The target is the SUF system FeS assembly protein of the NifU family (IscU, nifU).

Target sequence: MSSDIYREIILDHYKNPRNYGKLEKPDLTSRDSNPLCGDVIEIQMVLDGNKIGAIKFNGEGCAISRAATSMLVEYIEGKPLDEVKEIDKGVILEMLGVGEVGPSRIKCALLGLKVLKMATYAHLGSKLSEEELREY

Starting binder sequence: SPFLQELLDFYRSLSPEEQKAMREFIRERKRENPNAYYIEIIFDFLDEYGLEKDDLVVLSMPEKELEEFVRQI

Folding the sequences together gives this model.
Amino acid sequence: MSSDIYREIILDHYKNPRNYGKLEKPDLTSRDSNPLCGDVIEIQMVLDGNKIGAIKFNGEGCAISRAATSMLVEYIEGKPLDEVKEIDKGVILEMLGVGEVGPSRIKCALLGLKVLKMATYAHLGSKLSEEELREY
Amino acid sequence: SPFLQELLDFYRSLSPEEQKAMREFIRERKRENPNAYYIEIIFDFLDEYGLEKDDLVVLSMPEKELEEFVRQI
């Protein structure tokens, strides 16, 4: 019963992705792909001070990567850009309602987070740790 | 993709009656609504026939890969 509701939420976000499209004058753009599941994700942001004023994503791929990215952008919109640093694999898996997953599937789920963090860290003049990079 | 092969292996593990049911179910749903998503049709079939498959395999396959799965069965 409860496991089916997470599948339904994922399919809703797949068919009706939040904040989908492109921004006309983005401050930040980042794009990456995962050839294993065929996903390509681009995230664009307009910053309002230290906050994410507008955020959109686009791309192609599977339901899990699109739904994860849709949930992520909906969650982070309007929040301080620094908050992106606190989002990890566990947060993404909780959003999706899935438990521990194997190495191949987790990369599909995390592609959007990877793209968001790369844009964020590049803007802040920081780098992801080697440990965190291995997760993506 | 490894997910396509996993889904094909799952299909091949089904009984001949279940395999036929799956093909007919997909064909009928797609005929009724040509714009229907294969991902939804496949989950509907699994649910209706009480069949279990790791949802993450299907959720990790774009529609193009699900189309290829349908073409091969």

All structures and binding outcomes here are computed predictions, not measurements.

## Trial 1: L59E and S60M

The binder's L59 rests against target I10 and I64, with backbone hydrogen bonds to A63 and I64, while its S60 grazes target C62, I64 and R105. Do L59E and S60M make it stick better?

Prediction: No, binding worsens, and the starting design remains the incumbent. E59 keeps the backbone bonds and gains a salt bridge to target R105 and a hydrogen bond to target Y6, but leaves I10. M60 reaches target L36, S104, R105 and C108. Elsewhere, binder F3 loses R105 and D55 loses its salt bridge to R7. These losses may outweigh the gains, though neither swap can be singled out.

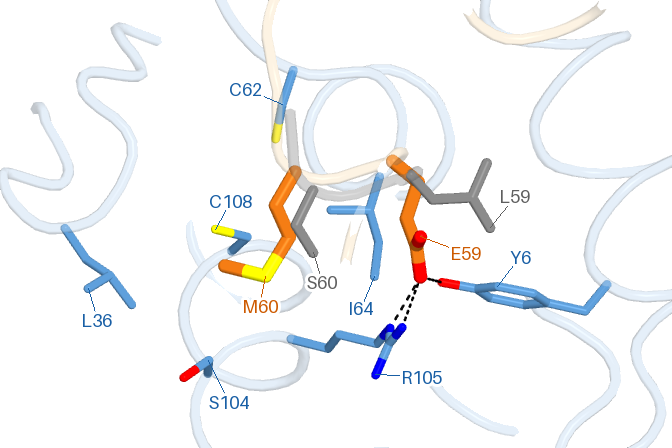
L59E and S60M near target Y6, I64 and R105, with old side chains gray, new ones orange and target residues blue. These views use one predicted model apiece and draw its polar contacts as dashes; some don't hold up in repeat predictions, and the text doesn't count them.

## Trial 2: E40S

E40, on the binder's third helix, lies against target K15 and forms a salt bridge with it. Were the binder to carry E40S, how would it fare against the incumbent?

Prediction: Likely far worse. The model cannot place this variant reliably. Serine is short and uncharged, so it probably gives up both the attraction to the lysine and the contact along its side chain.

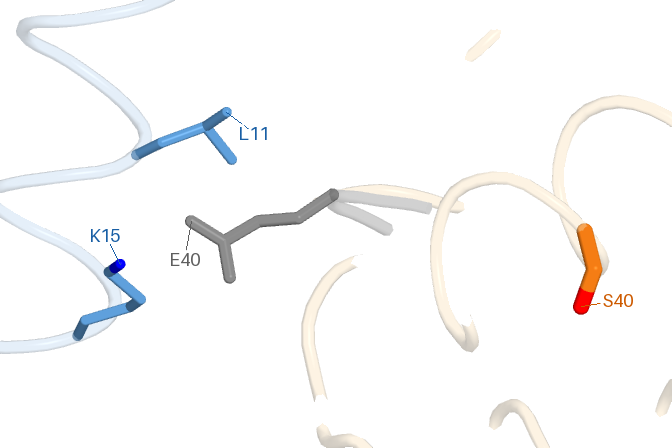
E40S, laid onto the earlier design's pose, with target L11 and K15.

## Trial 3: S60N

S60, on the binder's fourth helix, only brushes target C62, I64 and R105. In which direction does S60N push binding?

Prediction: Upward, and this becomes the incumbent. N60 makes a hydrogen bond to the backbone of target R105. Asparagine's amide extends farther than serine's hydroxyl, which plausibly turns a glancing contact into a specific one.

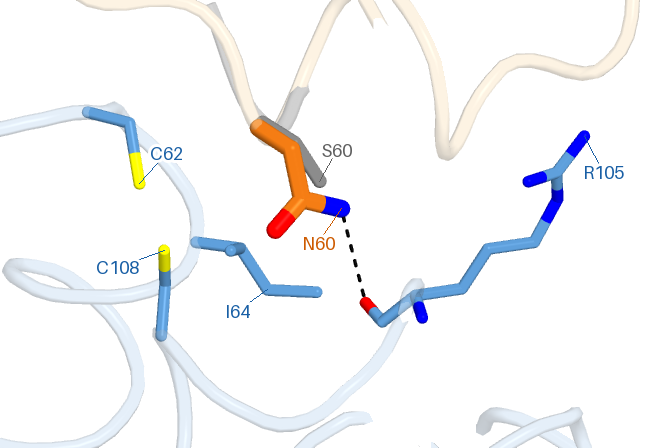
S60N with target C62, I64, R105 and C108.

## Trial 4: D55F

D55, also on the binder's fourth helix, forms a salt bridge with target R7. Does D55F help the binder hold on?

Prediction: No, binding is far worse, and no dependable arrangement of the complex emerges. An aromatic ring can stack against arginine, but here it apparently cannot stand in for a compact negative charge.

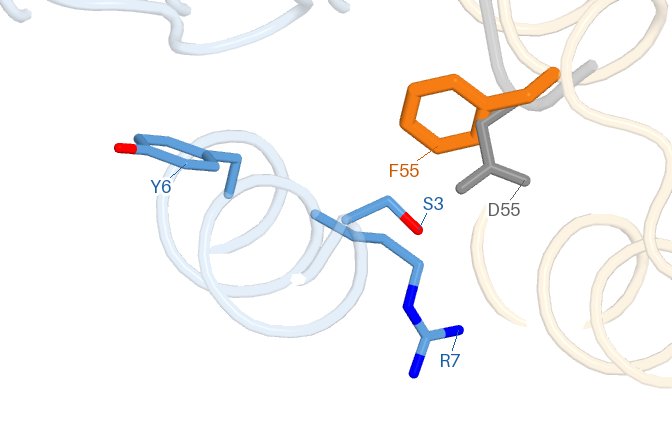
D55F with target S3, Y6 and R7.

## Trial 5: L56E

The binder's L56 nestles against target V101 and R105. How would a binder with L56E compare with the incumbent?

Prediction: Likely far worse, with its position on the target left uncertain. Glutamate might seem a natural partner for R105, but the leucine also covers a valine. A charge against that greasy surface is probably costly, since it must shed water to sit there.

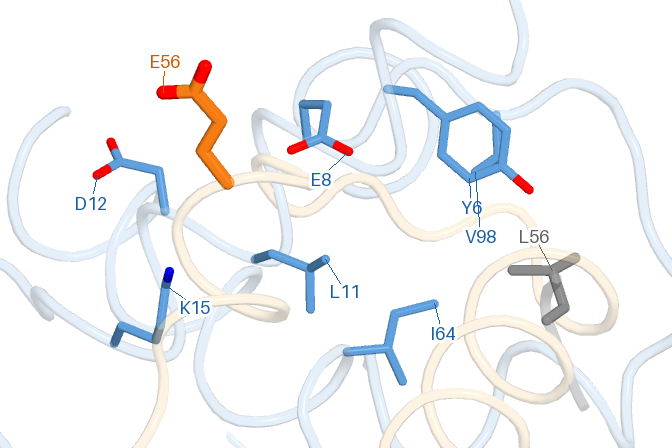
L56E, laid onto the earlier design's pose, with target residues including L11, I64 and V98.

## Trial 6: F43W and D54W

F43, on the binder's third helix, leans on target R7 and L11, and its loop residue D54 forms a salt bridge with target R105. Which way do F43W and D54W move binding?

Prediction: It stays about level, and the incumbent is kept. W43 spreads over target I5, R7, I10 and L11 and hydrogen-bonds to R7's backbone, while W54 finds no lasting partner. Binder D44 takes over the salt bridge to R7 from D55. The broader contact at 43 may offset the lost pairing at 54, but the two effects cannot be separated.

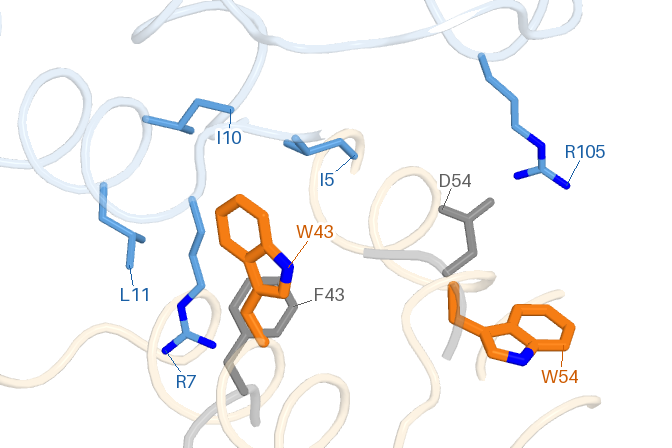
F43W and D54W with target I5, R7, I10, L11 and R105.

## Trial 7: F3N and L56Y

F3, on the binder's first helix, lies against target R105, and binder L56 touches both V101 and R105. Is the grip better with F3N and L56Y?

Prediction: No, it is far worse. N3 only skims R105, and Y56 contacts target I64, V98 and V101 but not the arginine. Both swaps strip nonpolar cover from R105, a plausible cause, though either could be doing most of the harm.

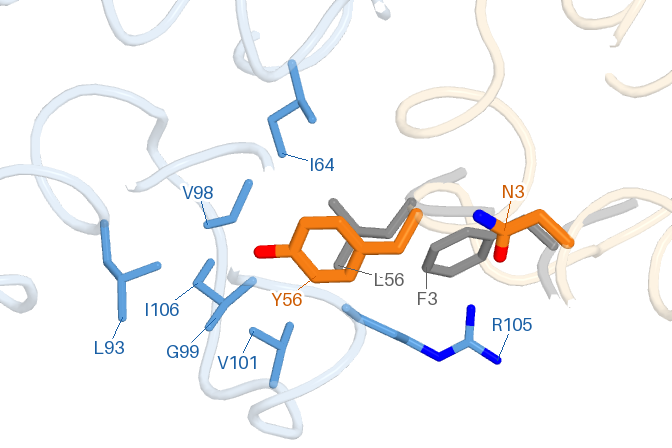
L56Y and F3N with target residues including I64, V98, V101 and R105.

## Trial 8: D55I and N60M

The binder's D55 pairs with target R7, and its N60 bonds to the backbone of target R105. Were it to carry D55I and N60M, how would it fare?

Prediction: Likely far worse than the incumbent. I55 has no persistent contact, M60 settles against target I64, R105 and C108, and binder L56 loses R105. The added nonpolar contact seems not to repay the loss of the salt bridge and the hydrogen bond.

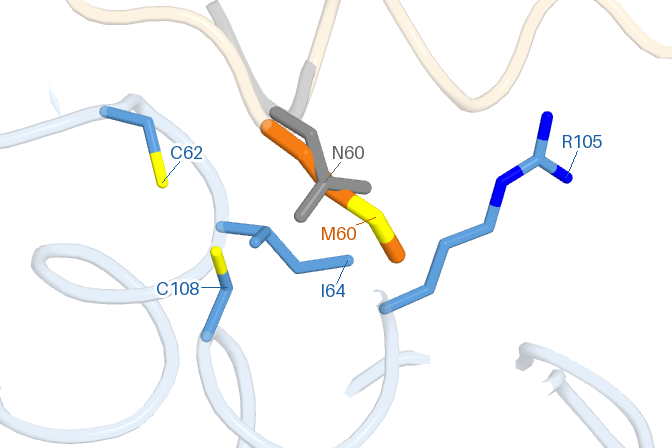
N60M with target C62, I64, R105 and C108.

## Trial 9: E18I and E65R

E18 and E65, on the binder's second and fifth helices, have no regular contact with the target. In which direction do E18I and E65R push binding?

Prediction: Upward, and both swaps join N60 in the new incumbent. Neither new residue engages the target, although binder L59 regains contact with target I64. The contacts do not really explain the gain; an indirect effect on the binder's shape or charge is possible.

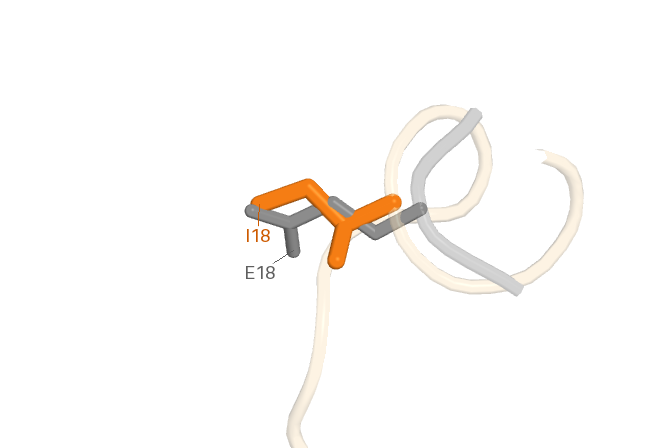
E18I, with no target residue close enough to be drawn.

## Trial 10: Q19R and D55K

Q19, on the binder's second helix, stays clear of the target, while its D55 pairs with target R7. Do Q19R and D55K improve binding?

Prediction: No, they make it far worse, and the model finds no trustworthy fit. Lysine puts a positive charge where R7 had a negative partner. Given the result with D55F, this is the likelier cause, although Q19R is not tested alone.

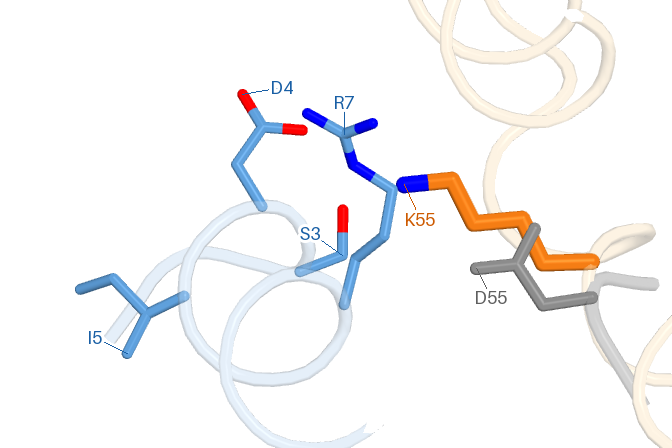
D55K with target S3, D4, I5 and R7.

## Trial 11: E6Y

E6, on the binder's first helix, makes a salt bridge with target R105. Where would E6Y leave the binder relative to the incumbent?

Prediction: Likely far behind. The tyrosine hardly meets R105, binder L56 loses that arginine, and binder L59 loses target I64. The glutamate may therefore both attract R105 and help seat the nonpolar contacts around it.

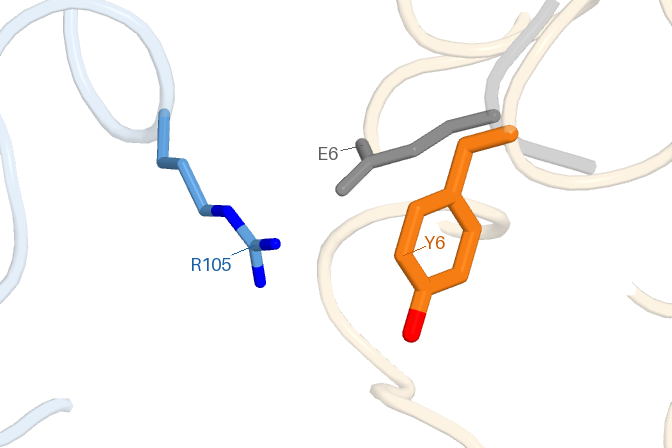
E6Y with target R105.

## Trial 12: F3Y

The ring of the binder's F3 rests against target R105. Which way does F3Y shift binding?

Prediction: Neither way to any real extent, so the incumbent keeps F3. Y3 preserves the contact with R105 and adds a hydrogen bond to the backbone of target S104. The shared ring seems to be what counts, with the new bond perhaps only replacing one to water.

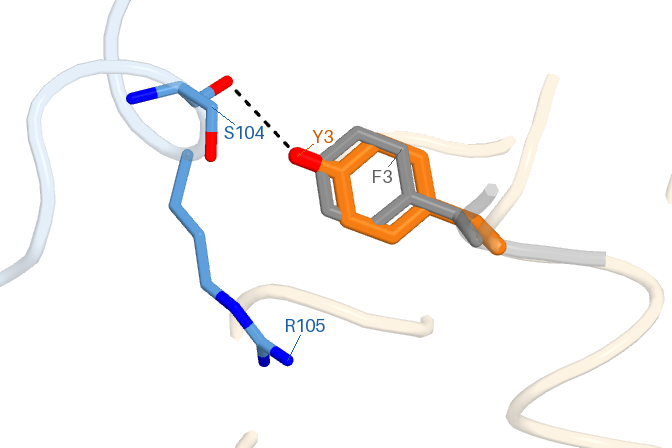
F3Y with target S104 and R105.

## Trial 13: F43Y and N60I

The binder's F43 lies along target R7, and its N60 hydrogen-bonds to the backbone of target R105. Do F43Y and N60I make it stick better?

Prediction: No, binding is far worse, and the modelled placement is unreliable. Isoleucine's branched, nonpolar side chain cannot make asparagine's hydrogen bond, which may explain the drop. The added hydroxyl at 43 could also contribute.

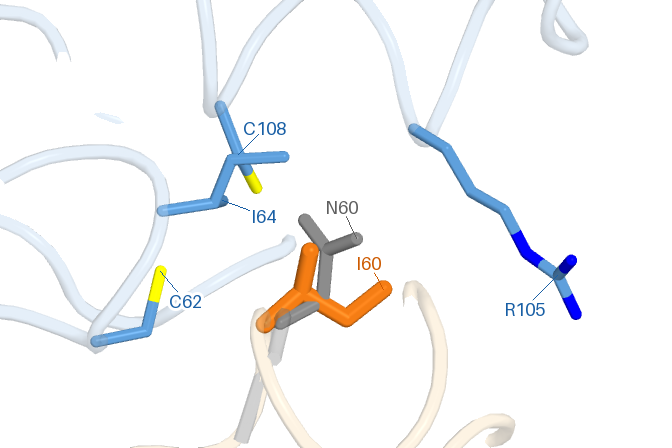
N60I with target C62, I64, R105 and C108.

## Trial 14: F3Y and E6L

The binder's F3 and E6 both meet target R105, through ring contact and a salt bridge respectively. How would a binder carrying F3Y and E6L fare?

Prediction: Likely far worse than the incumbent. Y3 bonds to the backbone of target S104 but no longer rests on R105, L6 scarcely reaches that arginine, and binder L59 loses target I64. Since F3Y alone is about neutral, E6L is the probable cause. As with E6Y, the acid appears to be missed.

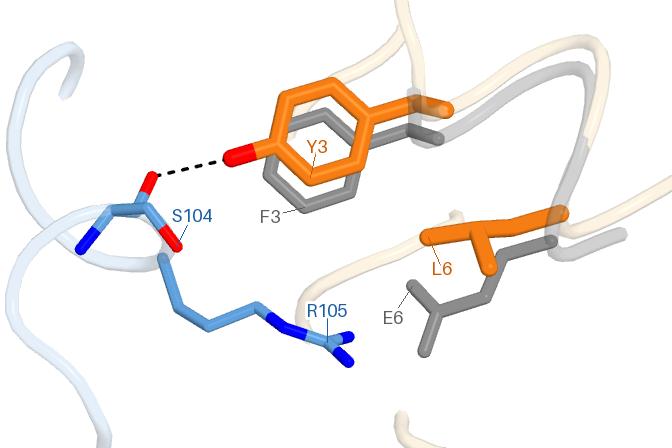
F3Y and E6L with target S104 and R105.

## Trial 15: F3M and E40D

Binder F3 covers target R105, and binder E40 both lies against target K15 and pairs with its charge. In which direction do F3M and E40D push binding?

Prediction: Steeply downward. M3 still touches R105, and D40 keeps the salt bridge but no longer lies against K15. Losing the flat ring, shortening the acid, or both may be responsible; the surviving contacts are apparently not enough.

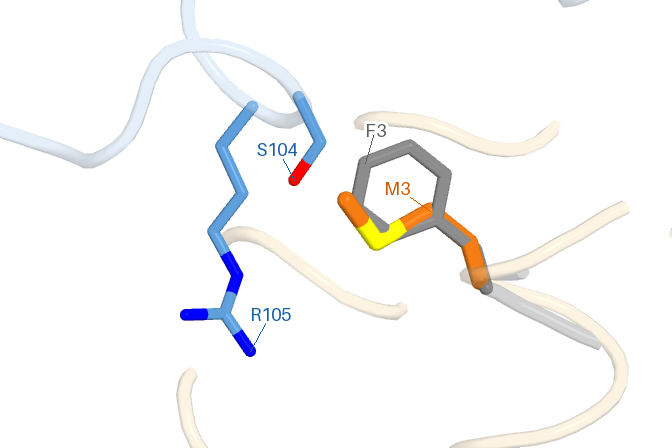
F3M with target S104 and R105.

## Trial 16: F3A and D54Q

The binder's F3 presses against target R105, and its D54 forms a salt bridge with the same residue. Does it hold on better with F3A and D54Q?

Prediction: No, it does far worse, and the model cannot settle on a bound position. The swaps remove a ring and a charge from around R105. Because D54 is lost at little net cost in trial 6, F3A is the stronger suspect, though it is not isolated.

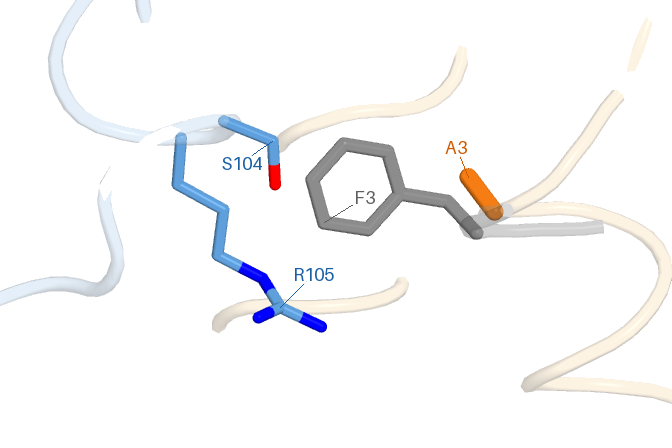
F3A with target S104 and R105.

## Trial 17: Q5E and P62S

Q5, on the binder's first helix, has no stable contact with the target, and its loop residue P62 sits against target C62. Were it to carry Q5E and P62S, how would it compare with the incumbent?

Prediction: Likely better, and both swaps are carried forward. E5 stays off the target, and S62 only grazes target G61 and C62, so no new contact accounts for the gain. Replacing proline may let the loop relax, but the credit cannot be assigned to either swap.

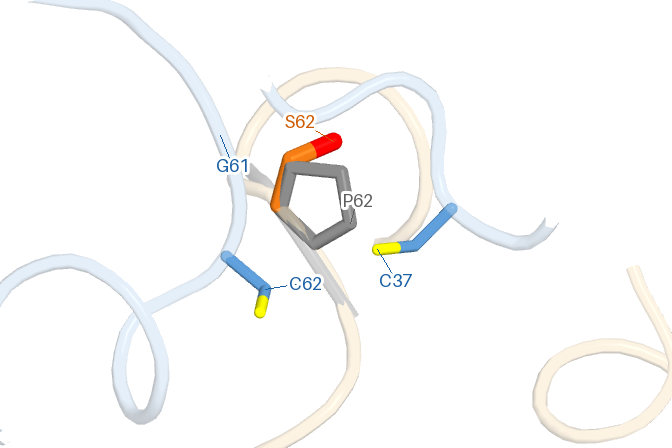
P62S with target C37, G61 and C62.

## Trial 18: L59H

The binder's L59 fits against target I10 and I64, and its backbone bonds to that of A63 and I64. Which way does L59H move binding?

Prediction: Sharply downward. H59 keeps the same partners and backbone bonds, while binder L56 loses target I5 and binder E40 gains L11. A flat, polar ring probably suits the isoleucines less well than leucine does, even when it touches them.

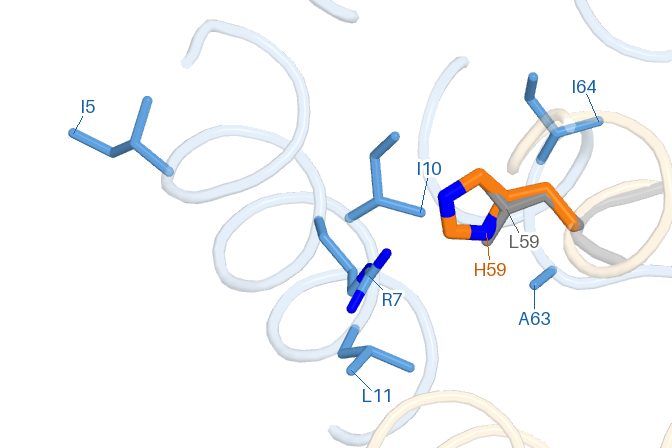
L59H with target residues including I10, A63 and I64.

## Trial 19: D55E

The binder's D55 holds target R7 through a salt bridge. Does D55E improve binding?

Prediction: No, it makes binding worse, though less severely than the other variants at this position. E55 keeps the salt bridge and also lies along R7, but binder L59 loses target I64. The longer acid may nudge the helix out of place, suggesting that reach matters as well as charge.

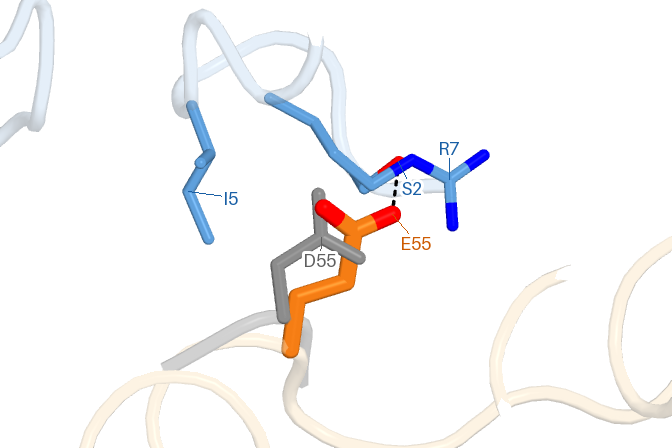
D55E with target S2, I5 and R7.

## What the target wants

The best design is the incumbent from trial 17, carrying Q5E, E18I, S60N, P62S and E65R. It is predicted to bind far better than the start, with a confidently modelled interface.

Final binder sequence: SPFLEELLDFYRSLSPEIQKAMREFIRERKRENPNAYYIEIIFDFLDEYGLEKDDLVVLNMSEKRLEEFVRQI

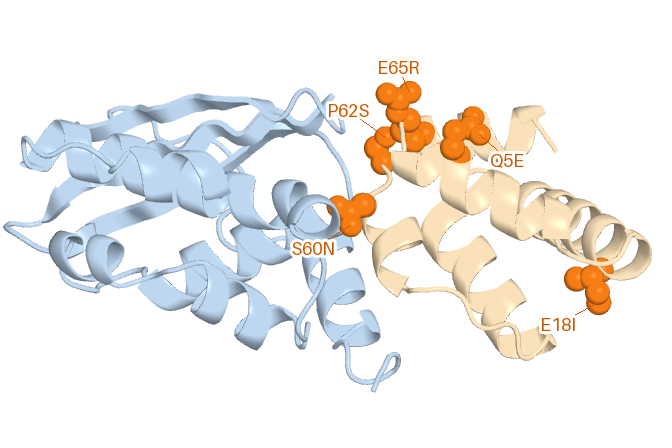
The final complex, with the target pale blue, the binder pale orange and side chains that differ from the start as orange spheres.

The predictions favor a binder that meets the target's basic residues with acids and nonpolar cover together. At target R105, that means glutamate at binder position 6, an aromatic ring at 3, leucine at 56 and asparagine at 60 to bond with the backbone. Binder D54 also pairs with R105 but appears more replaceable. Target R7 is best served by aspartate at 55, with D47 and the ring of F43 alongside, and target K15 by glutamate at 40.

On the target's nonpolar surface, the predictions favor binder L59 against I10 and I64, with its backbone bonded to A63 and I64, and L56 against I5, V98 and V101. Binder Y37 and I39 cover the stretch around target L11, Y14 and K15, though neither is varied here.

The changes to avoid, by these predictions, are removing the acids at 6, 40 or 55, lengthening the one at 55, and putting polar or charged side chains at 56 or 59. Designs that lose the ring at 3 or take a nonpolar residue at 60 also fare poorly, always alongside another swap. Extra contacts alone do not assure a predicted gain, and positions at or beyond the edge of the interface are worth exploring.